Minibinder mutations against a FeoA-like domain

The target is a bacterial ferrous iron transporter FeoA-like domain-containing protein.

Target sequence: MPHADPRSARNGRGRLVSTPVATPSLDQLRPGGRGRITRIDGEDGLVQRLMEMGLLEGEEVEVVGFAPMGDPMEVRLGDYRLSLRRVEAARVHVEPL

Starting binder sequence: QSFVERVVRLAREIIRREENAEILDIYLLADDGNIFTLRVQLRGRPRPTTFVVDKNGRILEIQ

This is the structural model for those sequences.
Amino acid sequence: MPHADPRSARNGRGRLVSTPVATPSLDQLRPGGRGRITRIDGEDGLVQRLMEMGLLEGEEVEVVGFAPMGDPMEVRLGDYRLSLRRVEAARVHVEPL
Amino acid sequence: QSFVERVVRLAREIIRREENAEILDIYLLADDGNIFTLRVQLRGRPRPTTFVVDKNGRILEIQ
């Protein structure tokens, strides 16, 4: 079973296997930045609430901005916007667009 | 299929009809799974209007 990852100097595993690219969390995007949600970390009620608010794998999200104190942040999910605390957004991984 | 997205979609239809105005923007201020507080910018209005809706989008309060 070949296990080389030849994409970069990081590791020589896999010649053809796409390796996942490290993705930032939602709170690390700049205002106006967009991302596609790839996963949400954790197993607690916060994760469940984030998912219920519409933060789901595959959904596109845009960072609108941050409050004057730097927290909370405002994001857009298609038809609506919502406020997230940075600790909440840090659980949401995105692929930048 | 997001639960909040469905509530917002239902609320959009009800609010548009009740206010007789196009909705330009919706901000989810708060929700507890049963009651949803939406700040809504309606066309032709200078300030957003806040609606409290239930999980079926029915308007419970306008602030």
């Amino acid at each position: 079973m070949p296990h080389a990852d030849p994409r970069s100097a990081r590791n020589g595993r896999g010649r053809l296997v796409s390796t996942p690219v490290a993705t930032p969390s939602l709170d690390q995007l700049r205002p106006g930045g967009r991302g596609r949600i790839t996963r949400i970390d954790g197993e607690d009620g916060l994760v469940q609430r984030l998912m219920e608010m519409g933060l789901l794998e595959g959904e596109e999200v845009e960072v609108v901005g941050f409050a004057p104190m730097g927290d909370p942040m405002e994001v857009r999910l298609g038809d609506y916007r919502l406020s997230l605390r940075r600790v909440e957004a840090a659980r949401v991984h995105v692929e930048p667009l | 299929q997001s639960f909040v997205e469905r509530v917002v979609r239902l609320a959009r239809e009800i609010i548009r009809r009740e206010e007789n105005a196009e909705i330009l923007d919706i901000y989810l201020l708060a929700d507890d799974g049963n009651i949803f507080t939406l700040r809504v910018q309606l066309r032709g209005r200078p300030r957003p209007t806040t609606f409290v809706v239930d999980k079926n989008g029915r308007i419970l309060e306008i602030q």

All structures and binding effects described here are computed, and none is measured.

Q: Trial 1 makes Glu5Gln in the binder's first helix. What happens?

A: Predicted binding is stronger, and this variant becomes the running best. Glu5 sits near the target's Glu59, which is also negative, whereas Gln5 hydrogen-bonds to it and still rests against target Tyr80. The neutral amide probably turns a repulsion into an attraction while keeping the same reach.

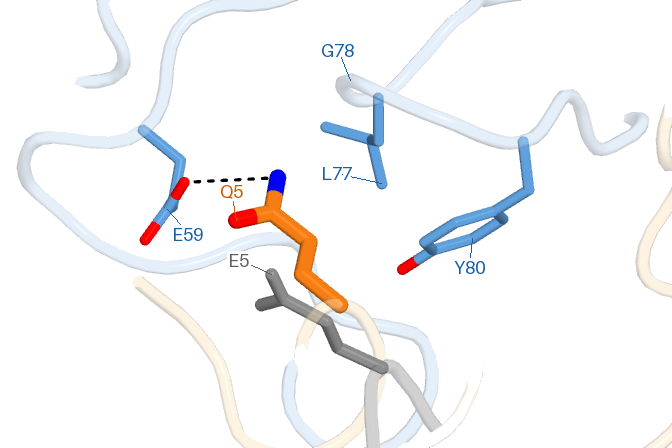
Glu5Gln, with the old side chain in gray, the new one in orange, and target Glu59, Leu77, Gly78 and Tyr80 in blue. Only one of the repeated predictions is pictured each time, with dashes for its possible hydrogen bonds; the text follows the consensus of the predictions, so the two can differ.

Q: How does Leu28Asp, in the binder's first strand, fare in trial 2?

A: It is predicted to weaken binding greatly. Leu28 lies against target Tyr80 and forms a backbone hydrogen bond with target Arg81, while the Asp28 variant cannot be placed reliably on the target. Burying a charge in place of a hydrophobic side chain is a likely cost.

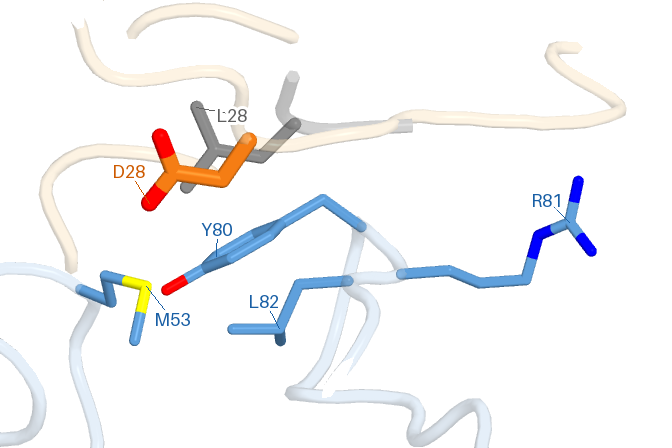
Leu28Asp laid onto the earlier design's pose, with target Met53, Tyr80, Arg81 and Leu82.

Q: Trial 3 puts Ser2Asp in the binder's opening loop. What follows?

A: Predicted binding is far weaker. Ser2 touches the target's Leu56, but with Asp2 no dependable bound arrangement emerges. A carboxylate may be poorly suited to a spot near both that leucine and the target's acidic Glu59.

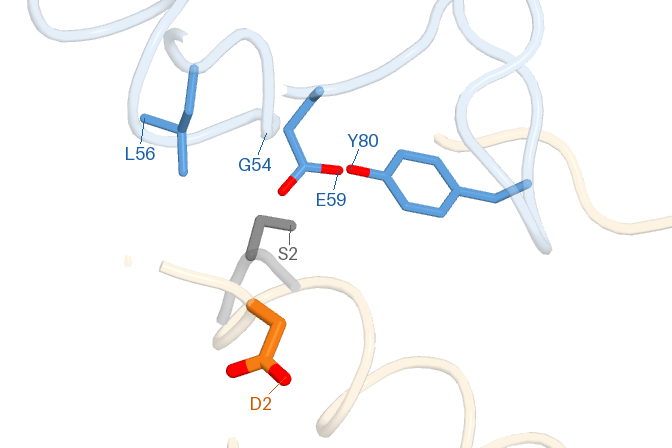
Ser2Asp with target Gly54, Leu56, Glu59 and Tyr80.

Q: What does Asp25Tyr, in the binder's first strand, do in trial 4?

A: It weakens predicted binding. Asp25 forms salt bridges with target Arg76 and Arg81, while Tyr25 only leans on Arg81. Nearby, binder Tyr27 gains a hydrogen bond to target Glu74, and binder Leu28 takes over its contact with target Leu82. These shifts apparently cannot repay the lost charge pairing.

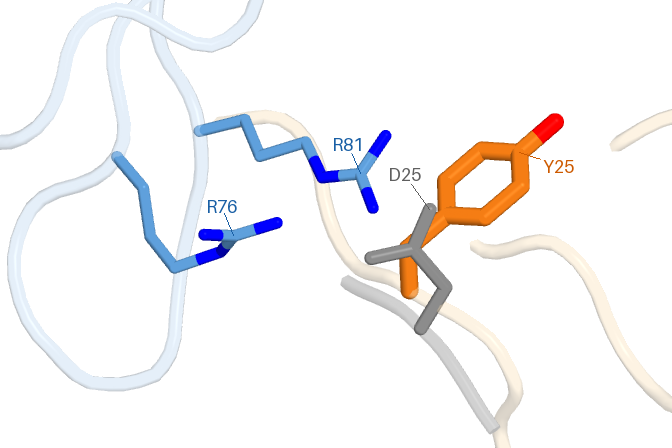
Asp25Tyr with target Arg76 and Arg81.

Q: Trial 5 shortens the binder's first residue with Gln1Asn. What is the effect?

A: Predicted binding is weaker. Both residues merely graze target Glu59, so the local contacts do not explain it. Elsewhere, binder Asp25 loses its bridge to target Arg76, binder Tyr27 trades contact with target Leu82 for a hydrogen bond to Glu74, and binder Leu28 reaches target Met53.

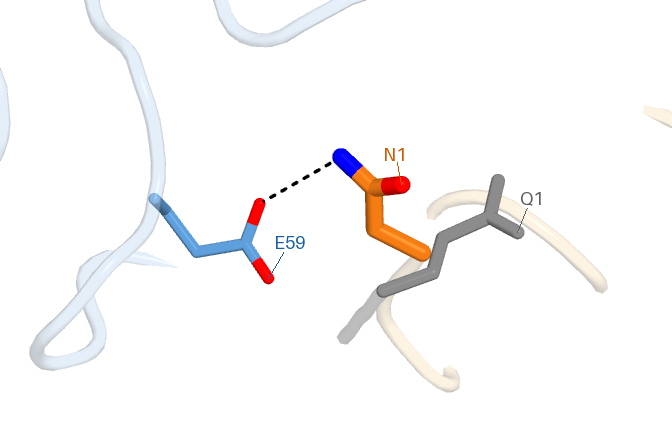
Gln1Asn with target Glu59.

Q: And Gln1Tyr, at the same position, in trial 6?

A: Predicted binding is about the same, so Gln1 stays. Its faint touch on target Glu59 gives way to a tyrosine with no lasting target contact, which suggests that the ring has little to offer here.

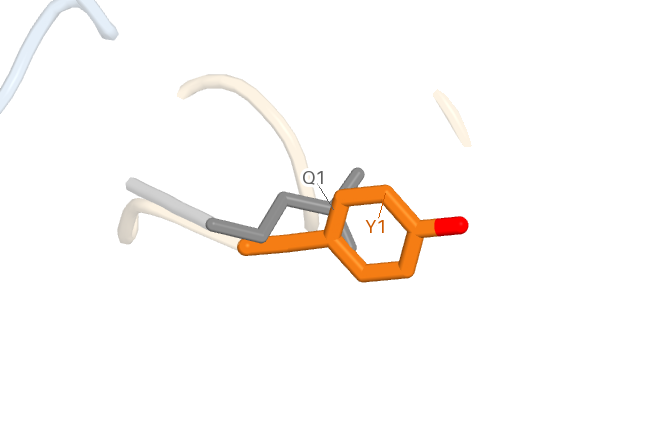
Gln1Tyr, with the old binder laid onto the new pose and no target residue near enough to draw.

Q: Trial 7 reverses a charge in the binder's first strand with Asp31Arg. How does it compare?

A: It is predicted to strengthen binding greatly and joins Gln5 in the running best. Asp31 hardly reaches target Glu52 and Met53, whereas Arg31 lies along Glu52 and hydrogen-bonds to its backbone. A long, positive side chain plausibly suits this acidic helix residue. Binder Leu28 also gains contact with target Met53 and Leu82, and binder Tyr27 hydrogen-bonds to target Glu74 while leaving Leu82. Binder Val4 loses target Met53, and binder Asp25 loses its bridge to target Arg76.

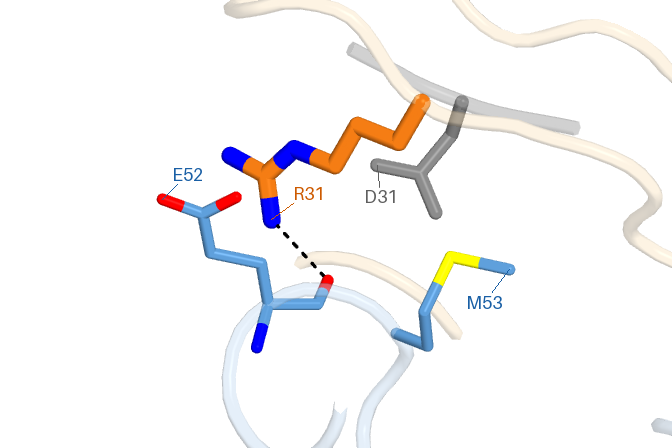
Asp31Arg with target Glu52 and Met53.

Q: What comes of Val4Pro, in the binder's first helix, in trial 8?

A: Predicted binding is essentially unchanged, and Val4 is retained. Pro4 keeps valine's contact with target Tyr80 and adds Met53 and Gly54, while binder Leu28 loses target Leu82. Proline is often tolerated near the start of a helix, and these changes may cancel.

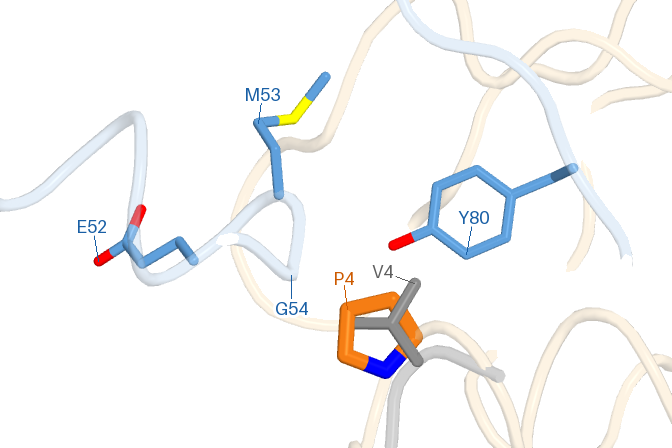
Val4Pro with target Glu52, Met53, Gly54 and Tyr80.

Q: Trial 9 makes Arg31Asn in the binder. What is the result?

A: Predicted binding is much weaker. Asn31 preserves the hydrogen bond to the backbone of target Glu52 but no longer lies along that residue. The bond alone seems insufficient without arginine's length and charge.

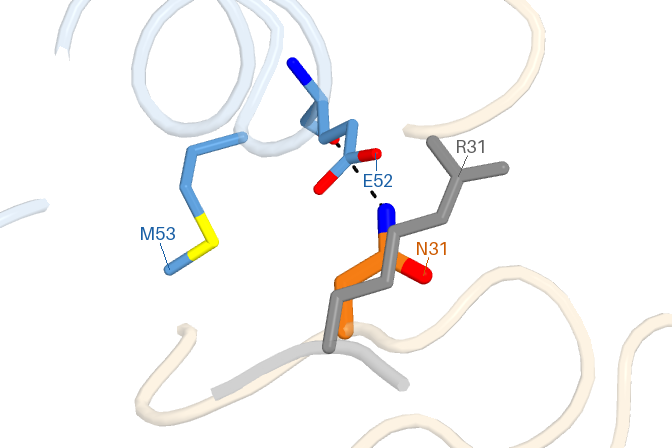
Arg31Asn with target Glu52 and Met53.

Q: How does Ser2His, in the binder's opening loop, do in trial 10?

A: It is predicted to weaken binding. In the running best, Ser2 only brushes target Leu56 and Glu59, while His2 settles against Glu59. Taken with Ser2Asp, this suggests that a small, neutral residue fits best.

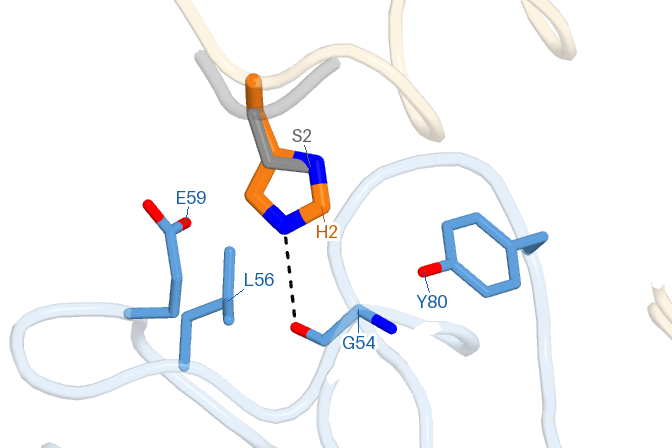
Ser2His with target Gly54, Leu56, Glu59 and Tyr80.

Q: Trial 11 shortens an amide in the binder's helix with Gln5Asn. What happens?

A: Predicted binding holds about level, and Gln5 stays. Asn5 remains against target Tyr80 but hydrogen-bonds to the backbone of target Asp79 instead of to Glu59. One bond appears to substitute for the other, and both amides avoid the original charge repulsion.

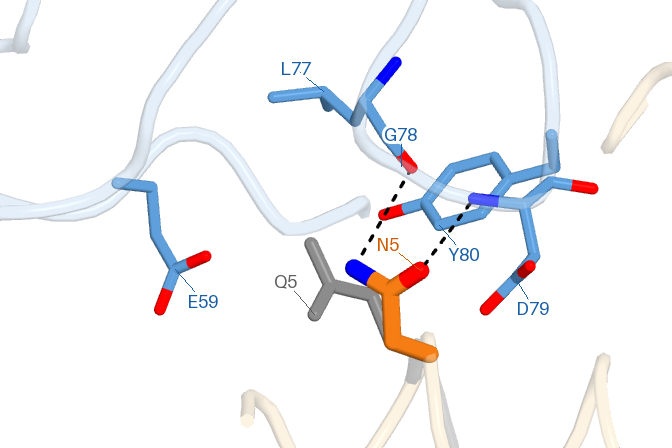
Gln5Asn with target Glu59, Asp79 and Tyr80.

Q: What does Ile26Tyr, in the binder's first strand, do in trial 12?

A: Predicted binding weakens sharply. Tyr26 keeps isoleucine's backbone hydrogen bond with target Arg81 and presses against target Tyr80. However, binder Val8 and Arg12 lose their contacts with target Asp79, and binder Leu28 loses target Leu82. The larger ring may push the binder's helix away from the target loop.

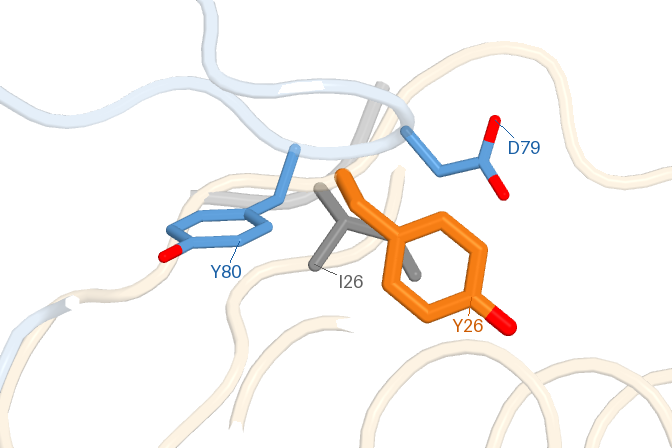
Ile26Tyr with target Asp79 and Tyr80.

Q: Trial 13 exchanges one positive binder residue for another with Arg31Lys. How does it fare?

A: Predicted binding is weaker. Lys31 still lies against target Glu52 but lacks the hydrogen bond to its backbone. The loss is smaller than with asparagine, so length and charge probably supply part of arginine's benefit.

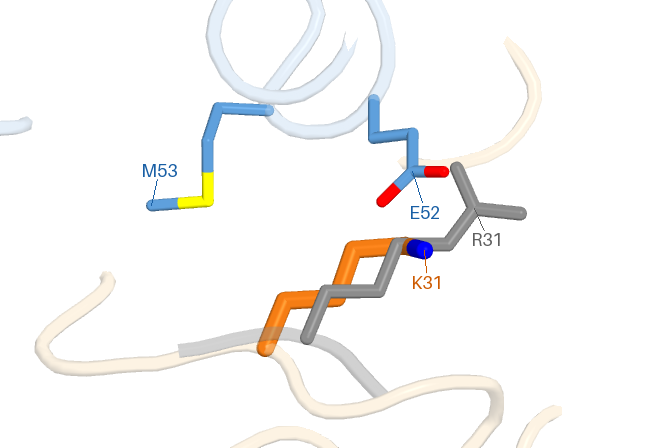
Arg31Lys with target Glu52 and Met53.

Q: What about an aromatic ring there, Arg31Phe, in trial 14?

A: The mutation is predicted to weaken binding greatly. Phe31 contacts target Glu52 and Met53 but offers neither arginine's hydrogen bond nor its charge, which likely outweighs the added packing. Binder Val8 also loses target Asp79, and binder Leu28 loses target Leu82.

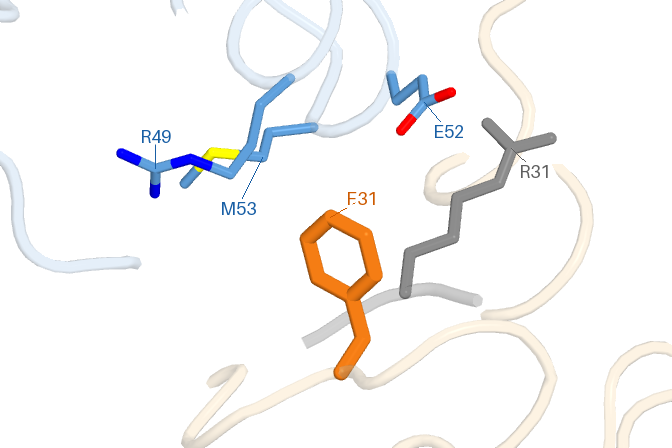
Arg31Phe with target Arg49, Glu52 and Met53.

Q: Trial 15 places Tyr27Glu in the binder's first strand. What follows?

A: Predicted binding is stronger, and Glu27 enters the running best. Tyr27 hydrogen-bonds to target Glu74 and rests on both Glu74 and Arg81. Glu27 stays against Arg81 and forms a salt bridge with it. That pairing appears to outweigh the lost hydrogen bond and the nearby negative charge of Glu74.

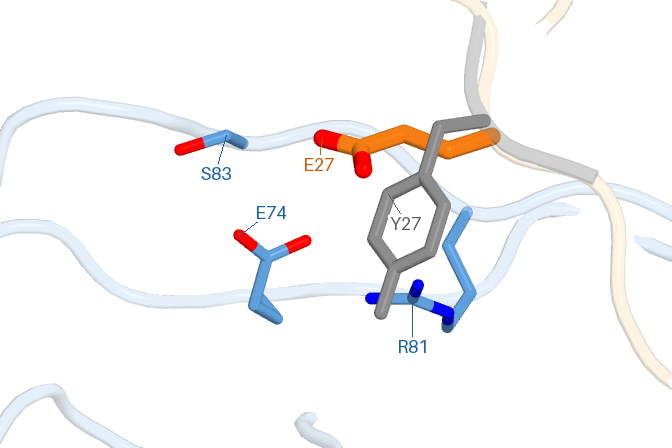
Tyr27Glu with target Glu74, Arg81 and Ser83.

Q: How does lengthening a binder acid with Asp25Glu turn out in trial 16?

A: There is little change in predicted binding, so Asp25 remains. Both acids touch target Arg81 and form a salt bridge with it, and Glu25 also bridges to target Arg76. The extra pairing seems to add little, perhaps because a longer side chain costs more to hold still.

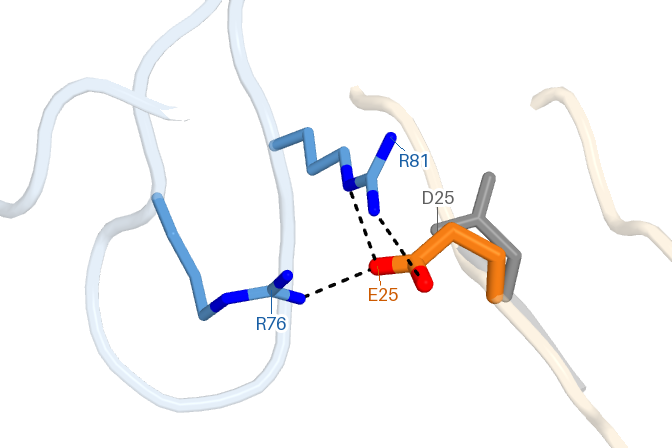
Asp25Glu with target Arg76 and Arg81.

Q: Trial 17 makes Arg31Met in the binder. What is the effect?

A: Predicted binding is far weaker. Met31 nestles against target Glu52 and Met53, and binder Val4 regains Met53, but the hydrogen bond to the Glu52 backbone disappears. As with phenylalanine, nonpolar contact seems a poor replacement for a charged hydrogen-bond donor.

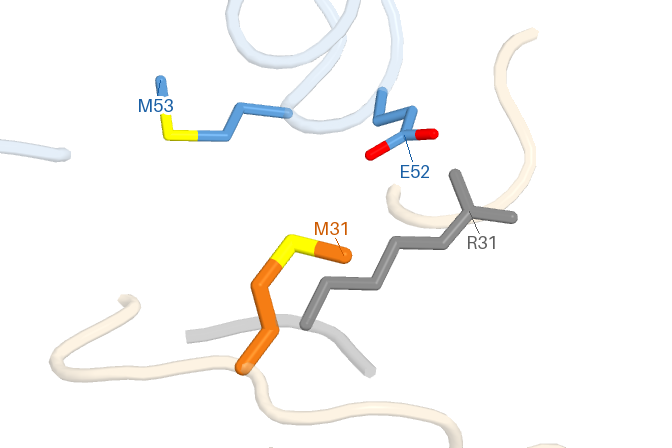
Arg31Met with target Glu52 and Met53.

The best design overall carries Glu5Gln, Tyr27Glu and Asp31Arg. Its predicted binding is far stronger than that of the starting binder, and its interface is modelled with confidence.

Final binder sequence: QSFVQRVVRLAREIIRREENAEILDIELLARDGNIFTLRVQLRGRPRPTTFVVDKNGRILEIQ

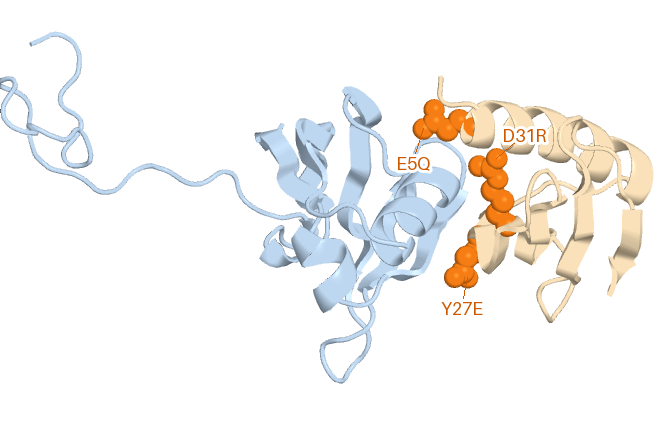
The final complex, with the target in pale blue, the binder in pale orange and the side chains that differ from the start as orange spheres.

Against this target, the predictions favor a binder strand that pairs with the backbone of target Arg81 through Ile26 and Leu28. These aliphatic side chains cover target Tyr80, and Leu28 also reaches target Met53. Acids at binder positions 25 and 27 pair with the charge of Arg81. At position 31, arginine is favored over every alternative tried, probably because it combines positive charge, packing and a hydrogen bond to the backbone of target Glu52.

On the binder's helix, the predictions favor valine or proline at position 4 against target Tyr80 and a neutral amide at position 5, with binder Val8, Arg9 and Arg12 holding target Asp79. They disfavor acids at binder positions 2, 5 and 28, tyrosine at 25 or 26, histidine at 2, asparagine at 1, and any uncharged residue tried at 31.